Q: The starting design is a nanobody against catechol O-methyltransferase from Pinidae. How does it sit on its target?

Target: MFPQILSRLWSYFVFLCSKKARLTGQSPDGREIALLQYVLKNAEKGNAEAVLGAIDDYTRRVWLMNIGKEAGSILESAVQRCNPRLALELGTYCGYSAIKIASKMAKPESKLISLEMNPANCNVAKAMKEHAGHATKVEIVEGTLSDSLEELCEILEDEGVPYFDFIFMDHSKQSYLSDFMLLKERGMIGKGTVIVANNVGMDFFNYLRINLEELETEEHKCSAEYLSLLPSTVTVSTYKADLPIFIST

Starting nanobody: QVQLQESGGGLVQPGGSLRLSCAASGFFFQNYAMSWVRQAPGEGREWVSDIPPFGTGAFYADSVKGRFTIARDNVKNTLYLLMDSLKSDDTAVYYCARSSKSKPSSDLRELDHWGQGTQVTVSS

Predicted starting complex, target first:
Amino acid sequence: MFPQILSRLWSYFVFLCSKKARLTGQSPDGREIALLQYVLKNAEKGNAEAVLGAIDDYTRRVWLMNIGKEAGSILESAVQRCNPRLALELGTYCGYSAIKIASKMAKPESKLISLEMNPANCNVAKAMKEHAGHATKVEIVEGTLSDSLEELCEILEDEGVPYFDFIFMDHSKQSYLSDFMLLKERGMIGKGTVIVANNVGMDFFNYLRINLEELETEEHKCSAEYLSLLPSTVTVSTYKADLPIFIST
Amino acid sequence: QVQLQESGGGLVQPGGSLRLSCAASGFFFQNYAMSWVRQAPGEGREWVSDIPPFGTGAFYADSVKGRFTIARDNVKNTLYLLMDSLKSDDTAVYYCARSSKSKPSSDLRELDHWGQGTQVTVSS
């Protein structure tokens, strides 16, 4: 325990000292590739629980940007209650939360679309989801939301639905509000859509608290994690508004 | 399969008004930018106006700005073009078209599906 904690603290410090890693989500020491190699060796192929367990085991020694245990439980509960047909994740990283979401989606032919802007992280996540037995259930799309809107339209058509049932935001928190507005402006959020925002930023948090006719929001305050001295908030919101009937200039 | 069907064309005198409609089916209309394009006799196709899927910010060709208004109804899956102060130069076949991109575009090459067109004739 003590040596593992020290190793994890060091790896967190290395991440904090890298401006590029904080901006891109790719650590300078290759930890994402090393994680994948560890999972491939230590988790049975096709066993999502084993993959998640191997990731958890690795993170005892090496800090990763994965969702924490408390926030992860809130996310899993929200997925189970929503029981989505088509879900969207903003911020794949190594695929940890994508596997958690996919493993809790019970509907036949349910699918998770997960966006990741960093190509190296996309490659790790693709291998991770395949090893977890979610090769067809999880689709990794390289890009930001704004880069991916055309592809998302095509996916919605292919899946036979006009909007996402469930949206998980776990990317740059400064982008949550603008990306929510972008999804709304494209008609990709509808009545009943559940939106989970991990470590919600103040702009989006203020929007949720003001717009009570549009969104019904649960606020979940999460305790400080091992290496974080600040509590974080996970929001679980349900979209209540109807789409506009007439749009004029 | 994507279907776009225009209606509401006809003969009108200069200074008159006309409302075009475009019924859309076979796709999720609410997710697509939509355009009006016209083709005068013996001429190429001319972009008229675009409207994004959801929200404000319609765009107009300079030749129609201030006279034409594009609108959409995402519940009825219908695109509209409200034409006022019509001129003889507005005489054309008017086409409804869907963008291959989710954002508005005046580039006709980005329009992937087209309606049959409706004739508008402005004549004294």

A: With each chain numbered sequentially, not by an antibody scheme, the binder's CDR1 loop lies against target residues Leu156 to Pro162 and hydrogen-bonds to nearby backbone. CDR2 meets the target's helical Glu185 and Arg186, CDR3 reaches its Leu149 and Glu150, and the framework pairs with its strand at Ile247. All structures and outcomes here are computed, and none is measured in an experiment.

Q: What does Gln30→Arg/Ser102→Thr do in the binder?

A: The modelled interface deteriorates relative to the parent, meaning the best design so far. In the parent, Gln30 hydrogen-bonds to the backbone of target Gly187, and Ser102 rests on target Leu149. The new design cannot be placed reliably, and neither replacement can be blamed alone.

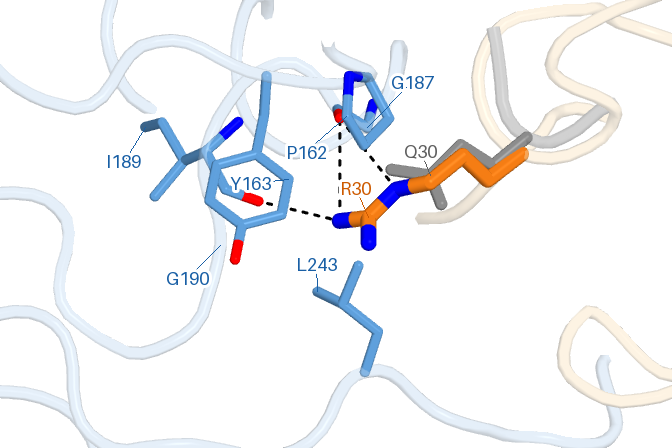
Gln30→Arg, old side chain gray and new orange, with target residues including Pro162, Gly187 and Leu243 in blue. The close-ups each come from a single predicted structure, whose polar contacts are dashed; the discussion ignores those that don't recur across predictions.

Q: And Tyr32→Arg, in CDR1?

A: The modelled interface deteriorates. Tyr32 only grazes target Cys153 and Glu157. Arginine could in principle pair with that glutamate, but no dependable structure emerges to show what it does.

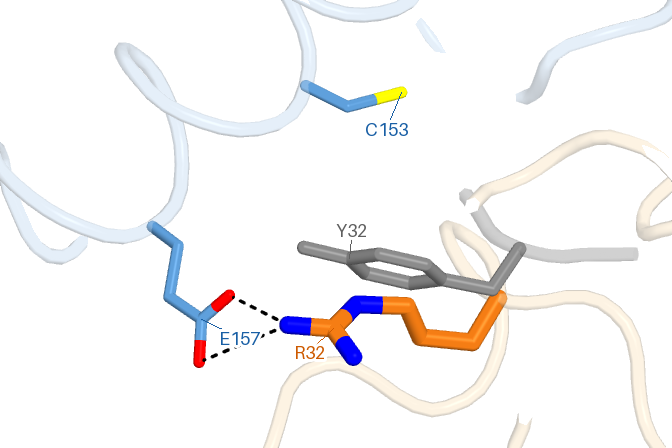
Tyr32→Arg beside target Cys153 and Glu157.

Q: How about Phe54→His, in CDR2?

A: Here too the modelled interface deteriorates. Phe54 lies against target Lys184, Glu185, Leu243 and Pro244, bonding backbone to backbone with Glu185. Histidine keeps a bulky ring while adding polarity, possibly a poor combination here, though its placement is uncertain.

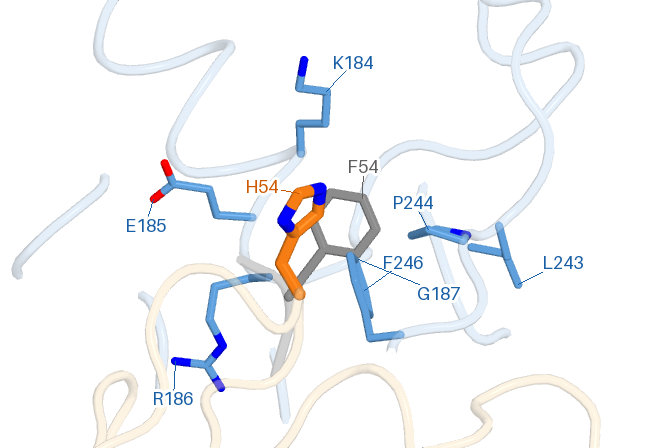
Phe54→His near target Lys184, Glu185, Leu243 and Pro244.

Q: What comes of Phe27→Ser, in CDR1?

A: The modelled interface deteriorates, leaving the binder's position unresolved. Phe27 hardly reaches target Glu157, so direct contacts don't explain this. The ring may help support the loop.

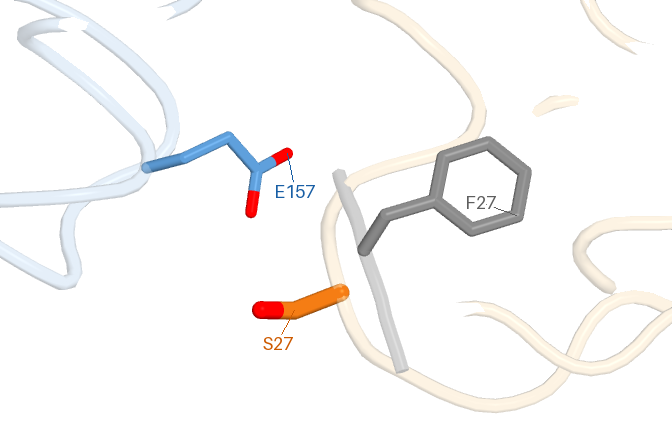
Phe27→Ser, overlaid on the parent's pose, near target Glu157.

Q: And Gly55→Ala/Ser102→Arg?

A: With this pair the modelled interface deteriorates. Gly55 skims target Glu185 and Ile247, while Ser102's backbone bonds to target Arg186. Either larger side chain might crowd its site, but there is no trustworthy pose to check.

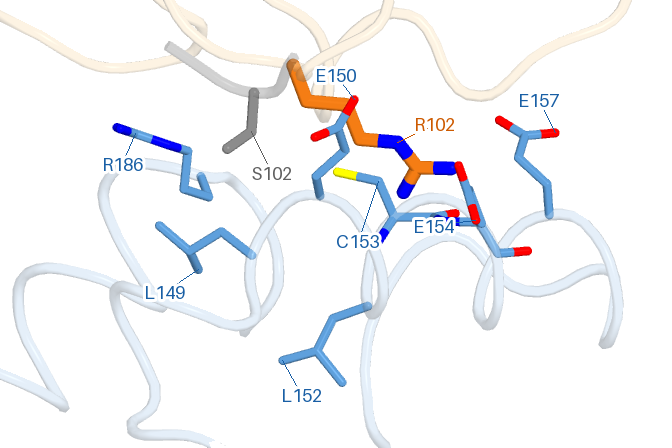
Ser102→Arg, overlaid on the parent's pose, near target Leu149, Glu150 and Arg186.

Q: What about Pro52→Thr/Ser100→Lys, in CDR2 and CDR3?

A: The modelled interface improves, and this design becomes the parent. The contacts offer little explanation. Neither residue at 52 touches the target consistently, and both at 100 merely brush target Glu150. The binder even loses Lys101's salt bridge to that glutamate, along with some packing on target Leu243 and Ile247.

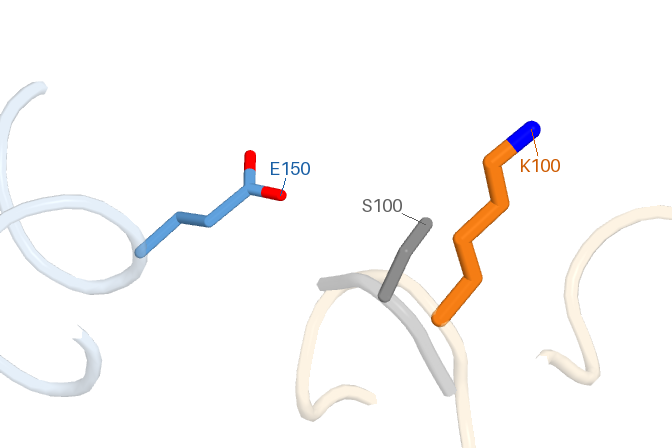
Ser100→Lys beside target Glu150.

Q: How does Phe28→Tyr/Pro53→Gln fare?

A: The modelled interface deteriorates sharply. Phe28 nestles among target Leu156, Glu157, Gly160, Val161 and Pro162, and Pro53 leans on target Arg186. Added polarity may disrupt either contact, though the new arrangement is too uncertain to tell.

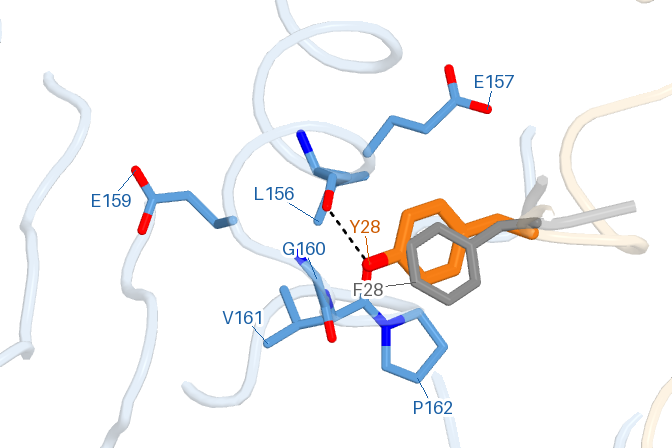
Phe28→Tyr near target Leu156, Glu157, Val161 and Pro162.

Q: And Phe28→His/Gln30→Phe?

A: Again the modelled interface deteriorates greatly, with no reliable placement. Histidine is more polar than the ring covering target Leu156 and Val161, and phenylalanine cannot make Gln30's side-chain hydrogen bond to target Gly187. Either could be responsible.

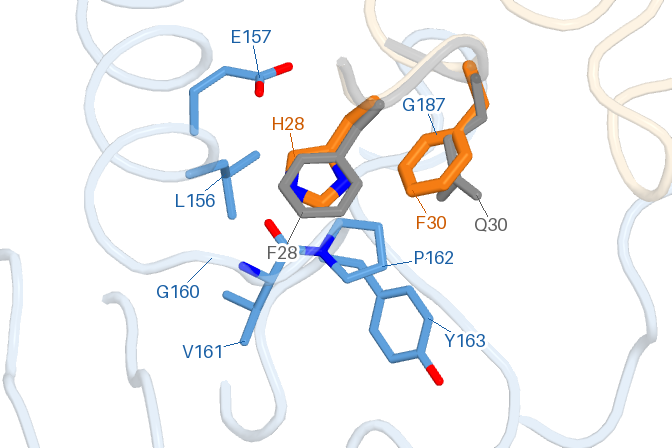
Phe28→His/Gln30→Phe, overlaid on the parent's pose, near target Leu156, Pro162 and Gly187.

Q: What does Phe54→Gly do?

A: The modelled interface improves greatly, making this the parent. The ring's packing disappears, but Gly54 keeps the backbone pairing with target Glu185 and adds further hydrogen bonding to it. Binder Lys101 regains its salt bridge with target Glu150. Glycine's small size and flexibility probably let the loop settle around Glu185 in a way that neither phenylalanine nor histidine allows.

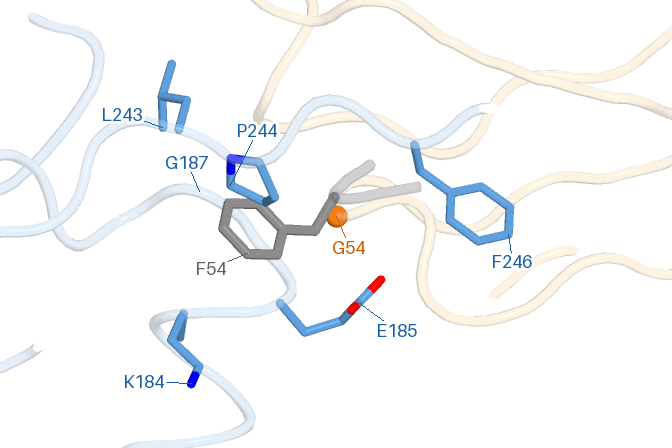
Phe54→Gly near target Lys184, Glu185 and Pro244.

Q: What happens with Tyr32→Glu/Thr52→Val?

A: The modelled interface deteriorates severely, and no pose is convincing. In this parent, Tyr32 hydrogen-bonds to target Glu157 and Thr52 to target Glu185. Glutamate would face a like charge, and valine lacks threonine's hydroxyl, so both are plausible causes.

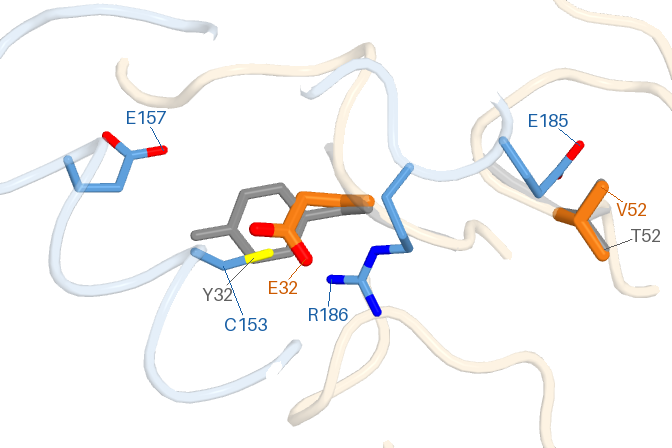
Tyr32→Glu/Thr52→Val, overlaid on the parent's pose, near target Glu157 and Glu185.

Q: And Tyr32→Asn alone?

A: The modelled interface deteriorates markedly. Asn32 makes no lasting target contact, and target Glu157 loses its hydrogen bonds to both the tyrosine and binder Phe28's backbone. New packing elsewhere does not compensate. Asparagine is presumably too short to reach.

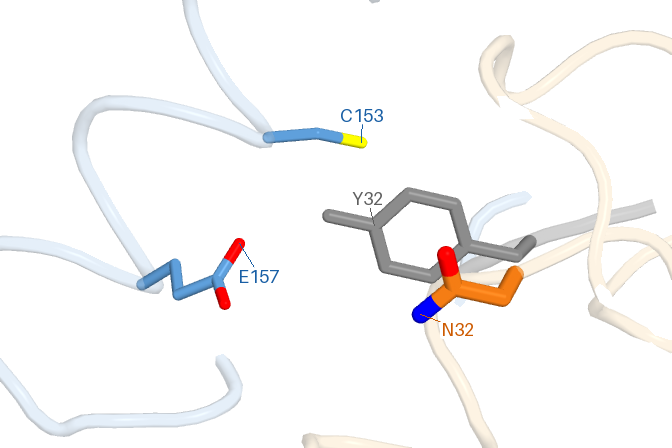
Tyr32→Asn beside target Cys153 and Glu157.

Q: What does Gln30→Arg do by itself?

A: The modelled interface deteriorates substantially. Arginine keeps glutamine's contacts, adds packing on target Pro162 and Tyr163, and bonds to the backbone of target Ile189. However, binder Gly54 loses its added bond to target Glu185, and binder Lys101 its salt bridge. Accommodating the longer side chain may shift the other loops.

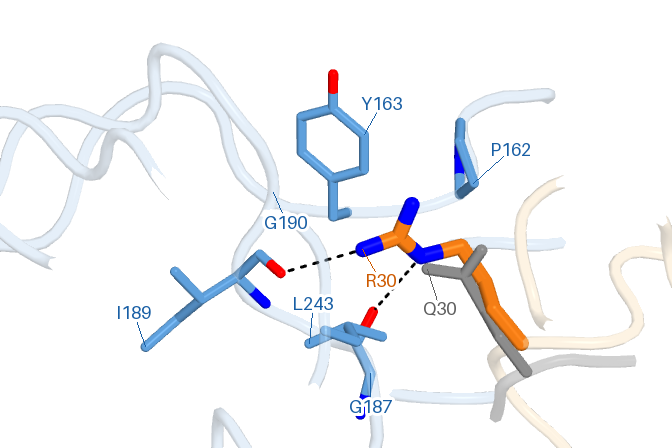
Gln30→Arg near target Pro162, Tyr163, Gly187 and Ile189.

Q: How about Ala33→Ile/Thr56→Ser, in CDR1 and CDR2?

A: The modelled interface improves, and both replacements join the parent. Ile33 just reaches target Arg186, where alanine had no stable contact. Ser56 keeps threonine's hydrogen bond and packing with target Glu185, and the backbones of binder Ser56 and Gly55 now bond to it too. CDR1 gains packing, though binder Lys101's salt bridge goes. A closer fit around Glu185 may explain the gain, but neither replacement is tested alone.

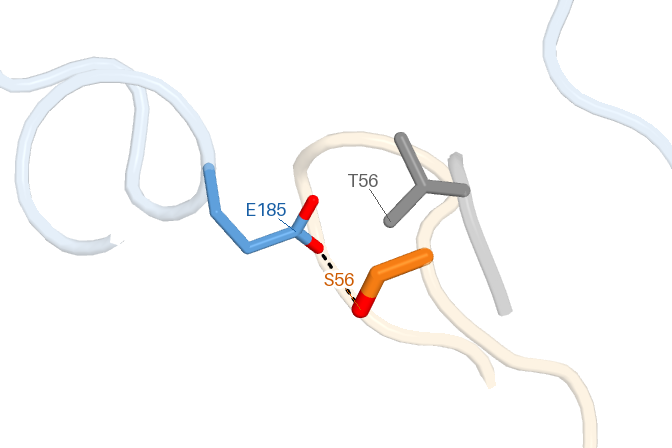
Thr56→Ser beside target Glu185.

Q: And Phe27→Leu/Gly55→Asp?

A: The modelled interface deteriorates steeply. Leu27 gains packing on target Gly160 and Pro162, but binder positions 54 and 55 lose backbone bonds to target Glu185, as Phe28 does to target Glu157. Aspartate beside Glu185 could be repelled or distort the turn, although leucine may contribute.

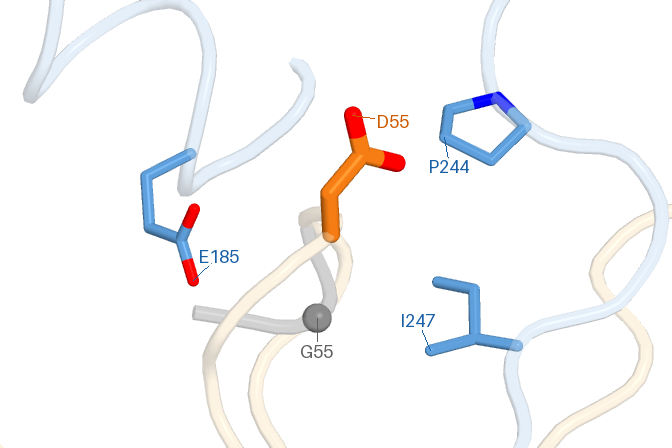
Gly55→Asp near target Glu185, Pro244 and Ile247.

Q: What follows from Gln30→Ser?

A: The modelled interface deteriorates by a wide margin. Glutamine lies against target Pro162 and Leu243 while bonding to Gly187, whereas serine only skims the target's Arg186 and Gly187. Binder Gly55 also loses its bond to target Glu185. With arginine also faring poorly, this site seems to suit a polar side chain of intermediate length.

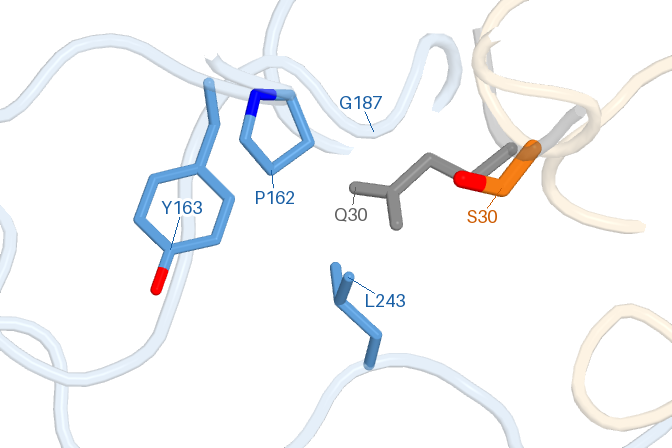
Gln30→Ser near target Pro162, Gly187 and Leu243.

Q: How does Tyr32→Arg/Lys101→Asp compare?

A: The modelled interface deteriorates heavily. Binder Arg32 and Arg98 form salt bridges with target Glu157, but the tyrosine's packing on target Cys153 and Glu157 goes, as does Phe28's backbone bond. Lys101 only brushes target Arg186, while Asp101 brings a like charge near target Glu150. Lost packing, repulsion or both may outweigh the new bridges.

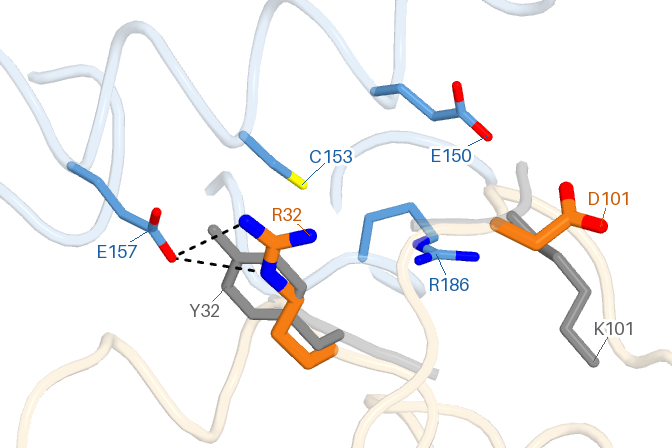
Tyr32→Arg/Lys101→Asp near target Glu150, Cys153, Glu157 and Arg186.

Q: And Phe28→Gly?

A: The modelled interface deteriorates drastically, and the binder has no well-defined position. Glycine removes the ring spanning target Leu156 to Pro162, which suggests that this packing anchors CDR1.

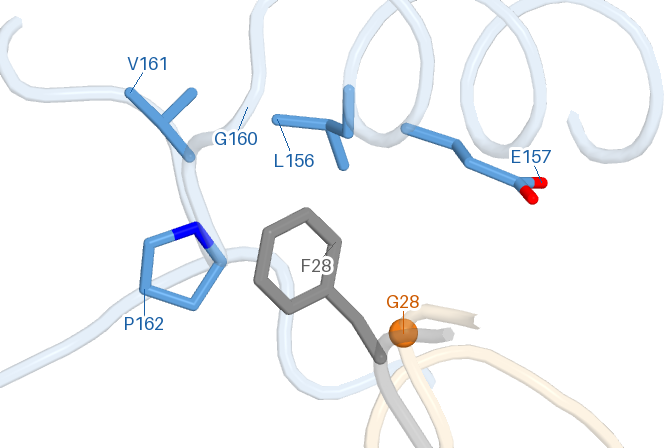
Phe28→Gly near target Leu156, Glu157, Val161 and Pro162.

Q: Which design comes out best overall?

A: The one carrying Ala33→Ile/Pro52→Thr/Phe54→Gly/Thr56→Ser/Ser100→Lys. Its modelled interface improves greatly on the start and is predicted with confidence.

Its sequence: QVQLQESGGGLVQPGGSLRLSCAASGFFFQNYIMSWVRQAPGEGREWVSDITPGGSGAFYADSVKGRFTIARDNVKNTLYLLMDSLKSDDTAVYYCARSKKSKPSSDLRELDHWGQGTQVTVSS

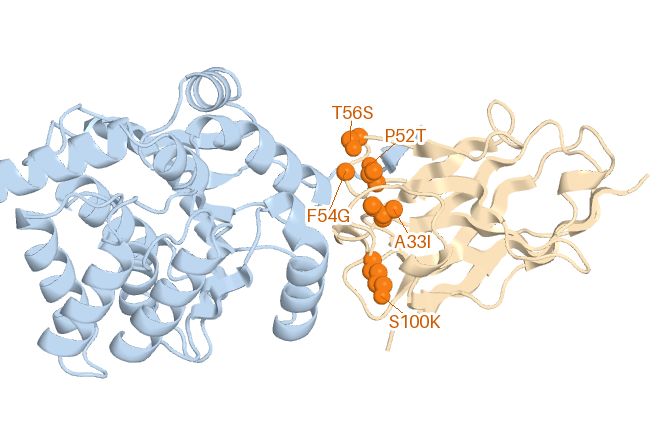
The whole complex, target pale blue and binder pale orange, with side chains that differ from the start as orange spheres.

Q: What does this target want from a binder?

A: In CDR1, the predictions favor the nonpolar ring of Phe28 against target Leu156 to Pro162, the amides of Gln30 and Asn31 bonding to target backbone, and Tyr32 offering both packing and a hydrogen bond at target Glu157. In CDR2, they favor a compact turn around target Glu185, with hydroxyls at binder positions 52 and 56 and glycines at 54 and 55. CDR3 contacts target Leu149, Glu150 and Arg186, and the framework lies along target Ile245 to Ile247, though its preferences are untested.

They disfavor removing the ring at binder position 28, lengthening or shortening Gln30, replacing Tyr32 and keeping bulk at 54. Acidic replacements near the target's glutamates also look unfavorable, though these appear only in pairs. Extra packing or salt bridges are not enough for a predicted gain when they come with lost backbone hydrogen bonds to target Glu157 or Glu185.